How does an antibody grip a surface where helices offer lysines beside a hydrophobic patch, and neighbouring strands offer glutamates and an exposed backbone edge? It must meet both kinds of charge while covering the greasy ground between them. Our target is an inhibitor I9 domain-containing protein from Pleurotus, and our binder an antibody Fv. Every structure and binding effect here is computed, not measured.

Target: MHVGHFIILFKPHVSLPEVKEYAKQILHQGGEITHEFDFIKGFAAALTDQSLQTLQSLRDNDIVDSIEPDQRVTTQG

Starting binder: VH: EVQLVESGGGLVQPGGSLRLSCAASGFTFSNSYIHWVRQAPGKGLEWVARIAIQSDLTRYADSVKGRFTISADTSKNTAYLQMNSLRAEDTAVYYCSRSPYGFPDGLDVWGQGTLVTVSS VL: DIQMTQSPSSLSASVGDRVTITCRASQDIIEFLAWYQQKPGKAPKLLIYSADNLQSGVPSRFSGSRSGTDFTLTISSLQPEDFATYYCQQYYLAKLTFGQGTKVEIK

Co-folded model of the target and the binder:
């Protein structure tokens, strides 16, 4: 079950291949990747409880810089 | 047996509206994404829209955004595609299909399709 | 958006031939690529998911492979029932995209 839409940014020391592996993990946990950013290391995603928890753990371990609600996303019918 | 059955196609004039239905059976509807994929005569497949049933999250192709609305009624195990402001280029066979929630395995179940013809 | 480019657009082959179809993604989609078979007048059928995983019930003569953003569908020994159009499709991003299709004709 998706819990919301988020912007995820990664710390500068995280390589682009590593960011891609985390995106893959999000997908395997039932999340969705909606955009990958061109100029910063990160992506927009719809997260599940599991994938949010994974990203929060990565933030605690200095891998993810921020996890912010995606203010651009609104409910659409 | 897992099954999707489309209905509601027909002939409509430009600017008109139609609602397509996709009736599901044989699987847990709430654990699925339901997609609409269309194919214009003699052309390839074009993804149109999808809904994550459990979370009611929707996505649309740019070509239909603002004109088409995907929805679902879990009490009837049925997804819908409301098509408004129809154009000639919307003429196609419309398929509904499923992808599993939580395991990204592609579109593993497809209906037989329903024809929408938009013509003066 | 991710563009998927298939080649060739069509091909003719004999029963028993090895057939390869390629698909190139416009950006890195990791393994999140599927292959579909569609026979005239019928709905598409999933053959391969995650680039190289054979869907249940699909004959073992079908296989998939990936090298970077290049993906290949191989039919090791073409059978008469394999006359169809084949589509690749990425599902890495939430907005799905298909290749334009490859028509396989049996001589």
């Amino acid at each position: 079950m998706h819990v919301g839409h988020f912007i995820i940014l990664f710390k500068p020391h995280v390589s682009l291949p590593e960011v891609k592996e985390y995106a893959k993990q999000i997908l395997h946990q039932g999340g969705e990747i909606t955009h990958e950013f061109d100029f910063i290391k990160g992506f927009a995603a719809a997260l599940t409880d599991q994938s949010l928890q994974t990203l929060q753990s990565l933030r605690d371990n200095d891998i993810v810089d921020s996890i912010e609600p995606d203010q651009r996303v609104t409910t659409q019918g | 047996e897992v099954q999707l059955v489309e209905s509601g196609g027909g002939l409509v004039q430009p600017g008109g509206s139609l609602r397509l239905s996709c009736a599901a059976s044989g699987f847990t509807f709430s654990n699925s994404y339901i997609h609409w994929v269309r194919q214009a005569p003699g052309k390839g497949l074009e993804w149109v829209a999808r809904i994550a049933i459990q979370s009611d999250l929707t996505r649309y192709a740019d070509s239909v955004k603002g004109r088409f609305t995907i929805s679902a009624d879990t009490s009837k195990n049925t997804a819908y595609l409301q098509m408004n402001s129809l154009r000639a280029e919307d003429t196609a066979v419309y398929y509904c299909s499923r992808s599993p929630y939580g395991f990204p395995d592609g579109l593993d179940v497809w209906g037989q399709g329903t024809l929408v013809t938009v013509s003066s | 958006d991710i563009q998927m480019t298939q080649s060739p657009s069509s091909l003719s082959a004999s029963v028993g031939d090895r057939v390869t179809i390629t698909c190139r993604a416009s950006q890195d989609i990791i393994e999140f690529l599927a292959w579909y078979q569609q026979k005239p007048g019928k709905a598409p059928k999933l053959l391969i998911y995650s680039a190289d995983n054979l869907q249940s019930g699909v004959p073992s003569r079908f296989s998939g492979s990936r090298s970077g953003t290049d993906f290949t569908l191989t039919i090791s020994s073409l059978q008469p029932e394999d006359f169809a159009t084949y589509y690749c499709q990425q599902y890495y991003l939430a907005k799905l995209t298909f290749g334009q299709g490859t028509k396989v004709e049996i001589k």

Binder residues are marked HC (heavy chain) or LC (light chain) and numbered sequentially along each; unmarked residues are the target's. Each variant is compared with the template, the best design so far.

Problem: LC Asp28 rests against Lys20, hydrogen-bonding through its own backbone. LC Tyr92 covers Ala23, Leu27 and Ile33 and hydrogen-bonds to Glu36. If we put leucine in place of LC Asp28 and phenylalanine in place of LC Tyr92, do we lose predicted affinity?

Solution: Yes, it falls sharply, and no reliable pose emerges. Removing a negative charge near lysine and the hydroxyl serving Glu36 could each be costly.

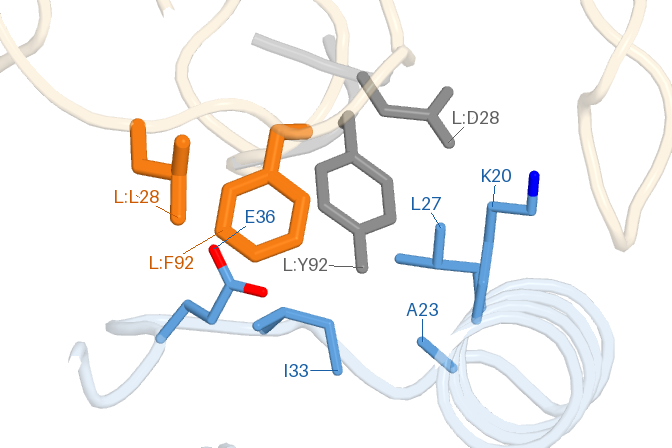
Leucine at LC 28 and phenylalanine at LC 92 near Lys20, Leu27 and Glu36, with old side chains gray, new ones orange and target residues blue. The close-ups each come from a single predicted structure, whose polar contacts are dashed; some don't hold up in repeat predictions, and the text doesn't count them.

Problem: HC Ser55 hydrogen-bonds to His2, and LC Leu93 lies against Ile33. Does a variant with valine in place of HC Ser55 and isoleucine in place of LC Leu93 show enhanced predicted affinity?

Solution: No, it is greatly diminished, and the placement is uncertain. Valine lacks serine's hydroxyl, and both newcomers branch close to the backbone, which may crowd these loops.

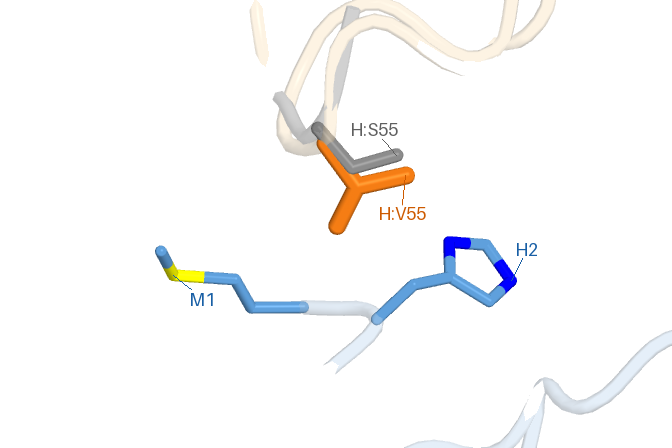
Valine at HC 55, overlaid on the template's pose beside Met1 and His2.

Problem: HC Asp56 makes no lasting contact, while LC Ile30 leans on Lys20. I'd be much obliged if you could tell me whether phenylalanine in place of HC Asp56, with tryptophan in place of LC Ile30, improves predicted affinity.

Solution: No, it drops steeply, leaving no trustworthy complex. Perhaps the space beside the helix suits isoleucine's size, though either ring could be responsible.

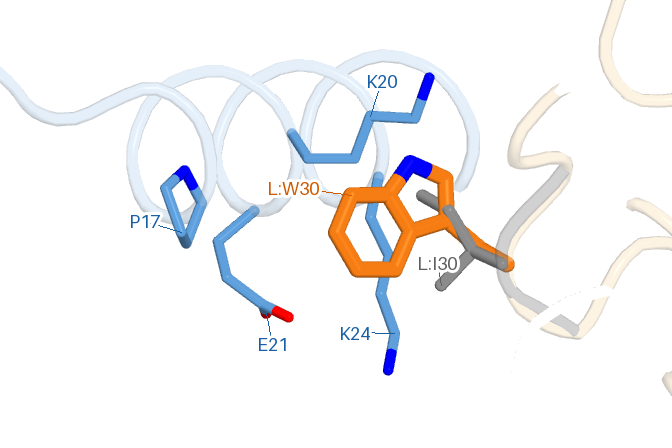
Tryptophan at LC 30, overlaid on the template's pose near Lys20, Glu21 and Lys24.

Problem: HC Arg50 forms a salt bridge with Glu32, HC Ala52 grazes His2 and Glu32, and HC Tyr101 touches His2 and hydrogen-bonds to Met1's backbone. Is predicted binding gained or reduced with tyrosine in place of HC Arg50, serine in place of HC Ala52 and phenylalanine in place of HC Tyr101?

Solution: Reduced. HC Tyr50 hydrogen-bonds to Glu32, HC Ser52 finds no steady partner, and HC Phe101 settles against Gly30. Hydrogen bonds from HC Gln54 to Met1 and HC Ser55 to His2 also disappear. A neutral hydroxyl probably serves Glu32 less well than a positive charge.

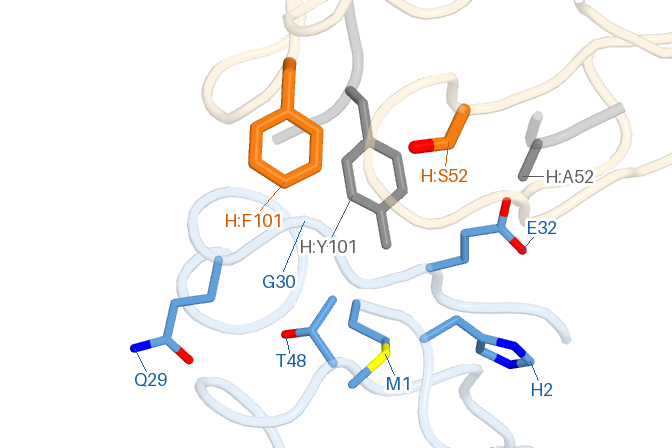
Phenylalanine at HC 101 and serine at HC 52 near Met1, His2, Gly30 and Glu32.

Problem: HC Pro104 sits against His28, and LC Asp28 against Lys20. What happens to predicted binding with valine in place of HC Pro104 and glutamate in place of LC Asp28?

Solution: It probably deteriorates. Both replacements keep their contacts, but HC Gln54 loses its hydrogen bond to Met1 and LC Tyr92 leaves Ile33. The local contacts don't explain the decline; proline's stiffness may help shape the loop.

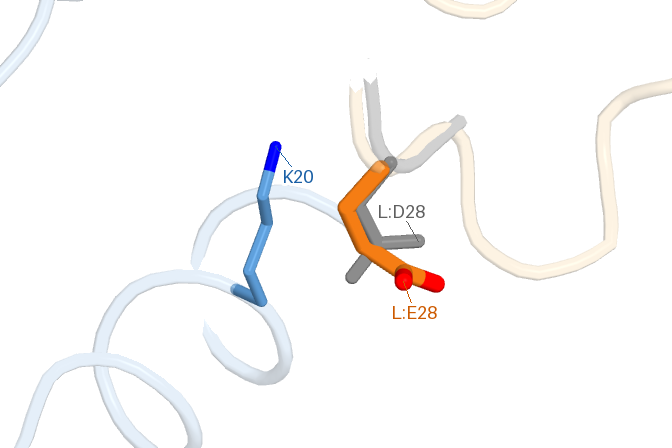
Glutamate at LC 28 beside Lys20.

Problem: HC Ala52 skims His2 and Glu32, while LC Phe32 covers Lys24 and Leu27. If we put leucine in place of HC Ala52 and threonine in place of LC Phe32, do we lose predicted affinity?

Solution: Yes, it falls heavily, with no dependable pose. Threonine cannot match a ring's coverage of the helix, and leucine may overfill alanine's space.

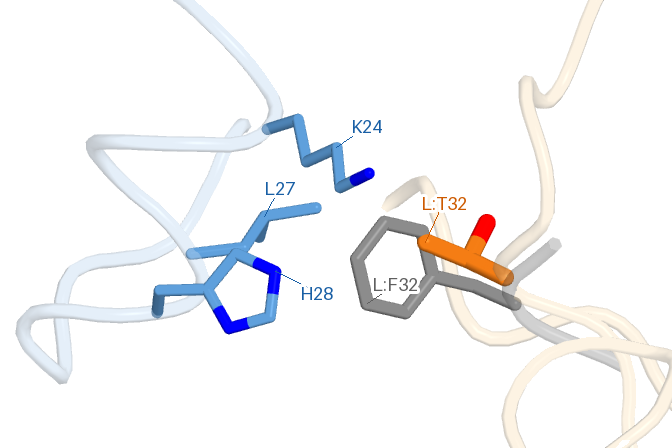
Threonine at LC 32 near Lys24, Leu27 and His28.

Problem: HC Ser55 hydrogen-bonds to His2, and LC Ile30 contacts Lys20. Does a variant with glutamine in place of HC Ser55 and tyrosine in place of LC Ile30 show enhanced predicted affinity?

Solution: No, it is much diminished, and the docking is unresolved. Glutamine can still hydrogen-bond, so polarity alone may not suffice; both swaps add bulk.

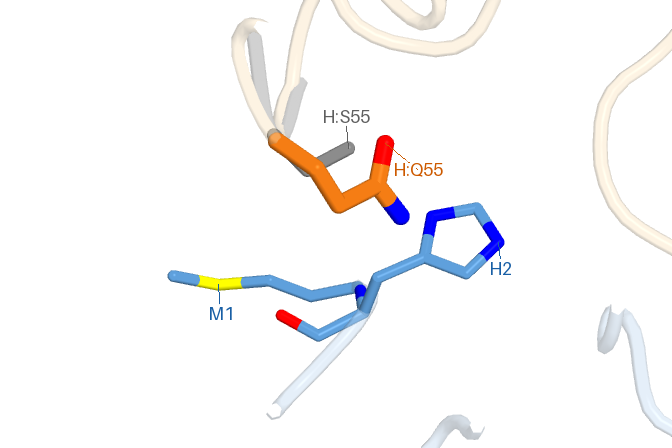
Glutamine at HC 55, overlaid on the template's pose beside Met1 and His2.

Problem: In the third heavy-chain loop, HC Pro100 and HC Phe103 make no steady contact, and HC Gly102 just brushes His28 and Gly30. Could you tell me whether glutamine in place of HC Pro100, isoleucine in place of HC Gly102 and arginine in place of HC Phe103 improve predicted affinity?

Solution: Yes, it improves, and all three swaps enter the template. HC Arg103 lies against His28, and their backbones hydrogen-bond. HC Ile102 only grazes the helix end, and HC Gln100 makes no lasting contact. LC Tyr92 gains a hydrogen bond to Lys20 but leaves Ile33, while HC Gln54 loses its bond to Met1. The reshaped loop probably fits better, though no single swap can take the credit.

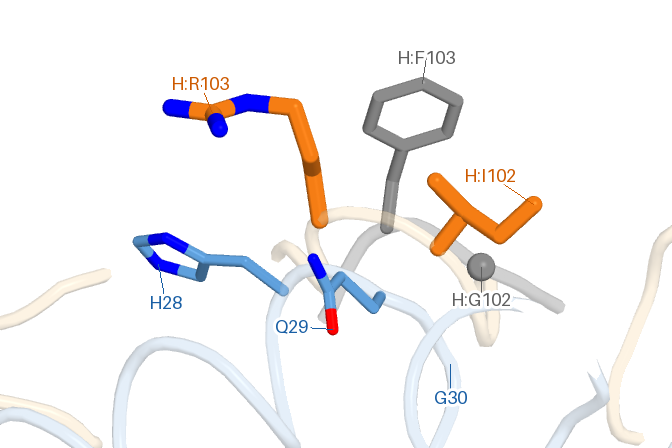
Isoleucine at HC 102 and arginine at HC 103 near His28, Gln29 and Gly30.

Problem: HC Ser55 now touches Met1 as well as hydrogen-bonding to His2, and LC Asp28 still holds Lys20. Is predicted binding gained or reduced with arginine in place of HC Ser55 and asparagine in place of LC Asp28?

Solution: Greatly reduced, and the binder shifts. HC Arg55 hydrogen-bonds to His13 and pairs with Glu18, LC Asn28 hydrogen-bonds to Gln53, and HC Arg103 abandons His28. These new bonds apparently cannot repay the loss of the original fit.

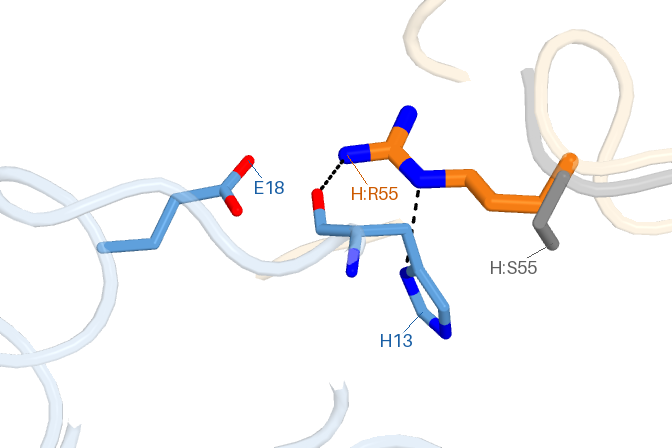
Arginine at HC 55 near His13 and Glu18, with the template overlaid on the variant's pose.

Problem: HC Ala52 lightly brushes His2, and LC Glu31 forms a salt bridge with Lys24. What happens to predicted binding with methionine in place of HC Ala52 and glutamine in place of LC Glu31?

Solution: It probably deteriorates badly; no convincing pose remains. Glutamine keeps glutamate's shape without its charge, suggesting the salt bridge matters, but methionine's bulk is another suspect.

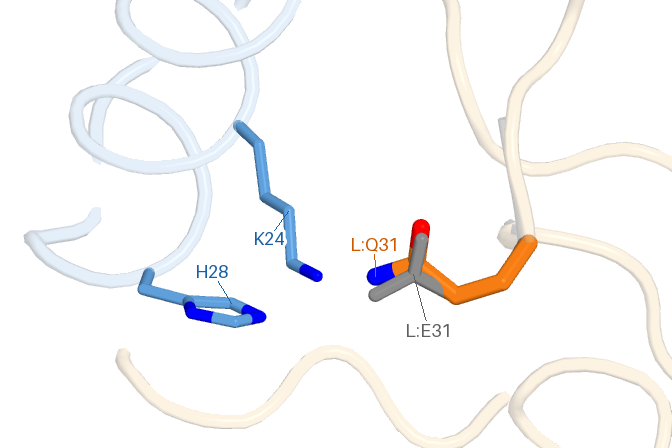
Glutamine at LC 31, overlaid on the template's pose near Lys24 and His28.

Problem: HC Leu57 nestles against His2 and His5, and LC Glu31 pairs with Lys24. If we put tyrosine in place of HC Leu57 and tryptophan in place of LC Glu31, do we lose predicted affinity?

Solution: Yes, it falls a long way, and the complex is uncertain. Lys24 again loses its acidic partner, and tyrosine may fit poorly among the histidines.

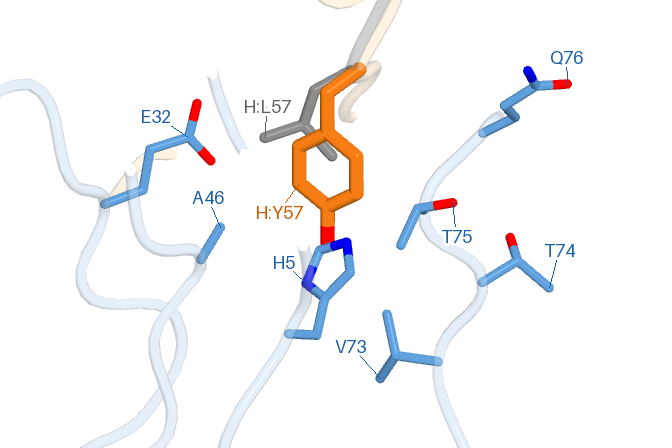
Tyrosine at HC 57, overlaid on the template's pose near His5, Glu32 and Ala46.

Problem: HC Asp56 has no steady partner. HC Arg59, initially paired with Glu32, now only skims His5 and Thr34. Does a variant with glycine in place of HC Asp56 and serine in place of HC Arg59 show enhanced predicted affinity?

Solution: Yes, enhanced, and both swaps join the template. HC Gly56 makes no lasting contact and HC Ser59 merely grazes Glu32, so contacts don't explain the gain. Glycine may ease the loop's turn.

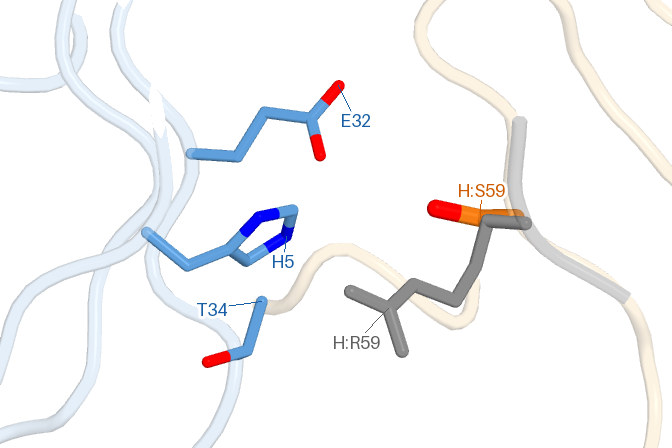
Serine at HC 59 near His5, Glu32 and Thr34.

Problem: HC Tyr33 hydrogen-bonds to Glu32, as HC Ser55 does to His2. Would you tell me whether aspartate in place of HC Tyr33, with tyrosine in place of HC Ser55, improves predicted affinity?

Solution: No, it drops sharply, without a credible pose. Aspartate would likely repel Glu32, and serine again gives way to something larger.

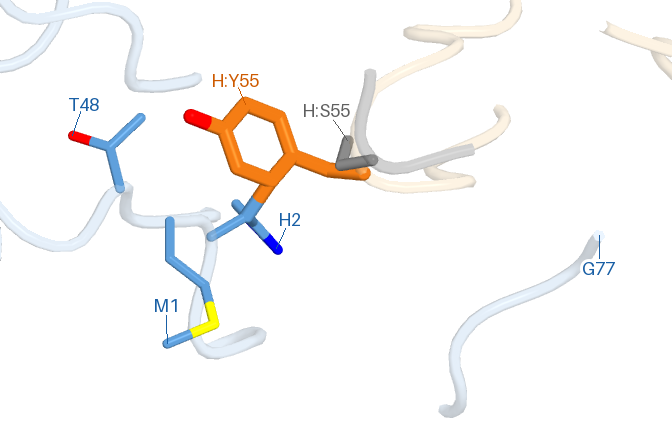
Tyrosine at HC 55 near Met1, His2, Thr48 and Gly77.

Problem: HC Arg103 bonds backbone to backbone with His28, and LC Ile30 contacts Lys20 and Lys24. LC Tyr92 covers the hydrophobic patch and hydrogen-bonds to Lys20 and Glu36. Is predicted binding gained or reduced with asparagine in place of HC Arg103, glycine in place of LC Ile30 and leucine in place of LC Tyr92?

Solution: Severely reduced, with no settled placement. The light-chain swaps strip away packing surface and a hydroxyl, a plausible cause, though asparagine may contribute.

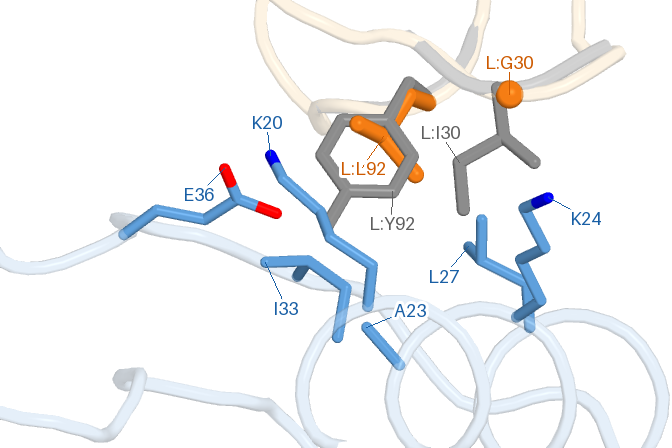
Leucine at LC 92 and glycine at LC 30 near Lys20, Lys24, Leu27 and Glu36.

Problem: HC Tyr33 lies against Glu32 and hydrogen-bonds to it, while HC Ser59 scarcely reaches it. What happens to predicted binding with arginine in place of HC Tyr33 and glycine in place of HC Ser59?

Solution: It probably improves, and both swaps are kept. HC Arg33 forms a salt bridge with Glu32 and hydrogen-bonds to Gly30's backbone; HC Gly59 makes no steady contact. HC Ile102 now rests on Gln29, although LC Tyr92 loses its bond to Lys20 and LC Ala94 leaves Glu32. Charge pairing is the likely benefit, but arginine is never tested alone.

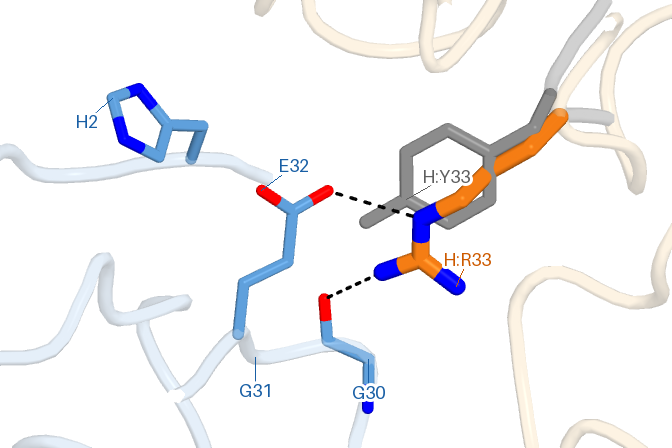
Arginine at HC 33 near His2, Gly30, Gly31 and Glu32.

This variant is the best overall, with a confidently modelled interface and predicted binding far better than the start's.

Final binder: VH: EVQLVESGGGLVQPGGSLRLSCAASGFTFSNSRIHWVRQAPGKGLEWVARIAIQSGLTGYADSVKGRFTISADTSKNTAYLQMNSLRAEDTAVYYCSRSQYIRPDGLDVWGQGTLVTVSS VL: DIQMTQSPSSLSASVGDRVTITCRASQDIIEFLAWYQQKPGKAPKLLIYSADNLQSGVPSRFSGSRSGTDFTLTISSLQPEDFATYYCQQYYLAKLTFGQGTKVEIK

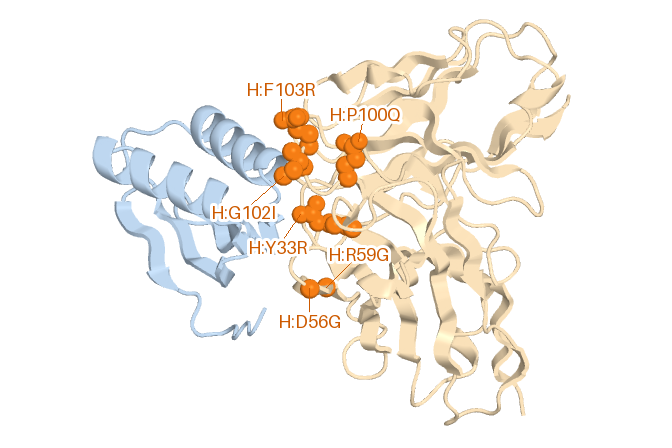
The final complex, target pale blue and binder pale orange, with side chains that differ from the start as orange spheres.

So what does this target want? The predictions favor positive charge around Glu32, from HC Arg33 and HC Arg50, and acids facing the helix lysines, with LC Glu31 at Lys24 and LC Asp28 beside Lys20. They favor medium-sized LC Ile30 along those lysines, aromatic LC Phe32 and LC Tyr92 over Leu27, and hydrogen bonds to Glu36 from LC Tyr92 and LC Gln27. Backbone bonds join LC Ala94 to Ile33 and HC Arg103 to His28, while HC Ile102 meets Gln29. Near His2, they favor small HC Ser55 beside HC Leu57, with little bulk at HC 52, 56 and 59.

They disfavor enlarging HC 52 or 55, putting acid opposite Glu32, neutralizing the light chain's acids, resizing LC 30, and removing LC Phe32's ring or LC Tyr92's hydroxyl. Since every variant combines swaps, each of these preferences remains an inference.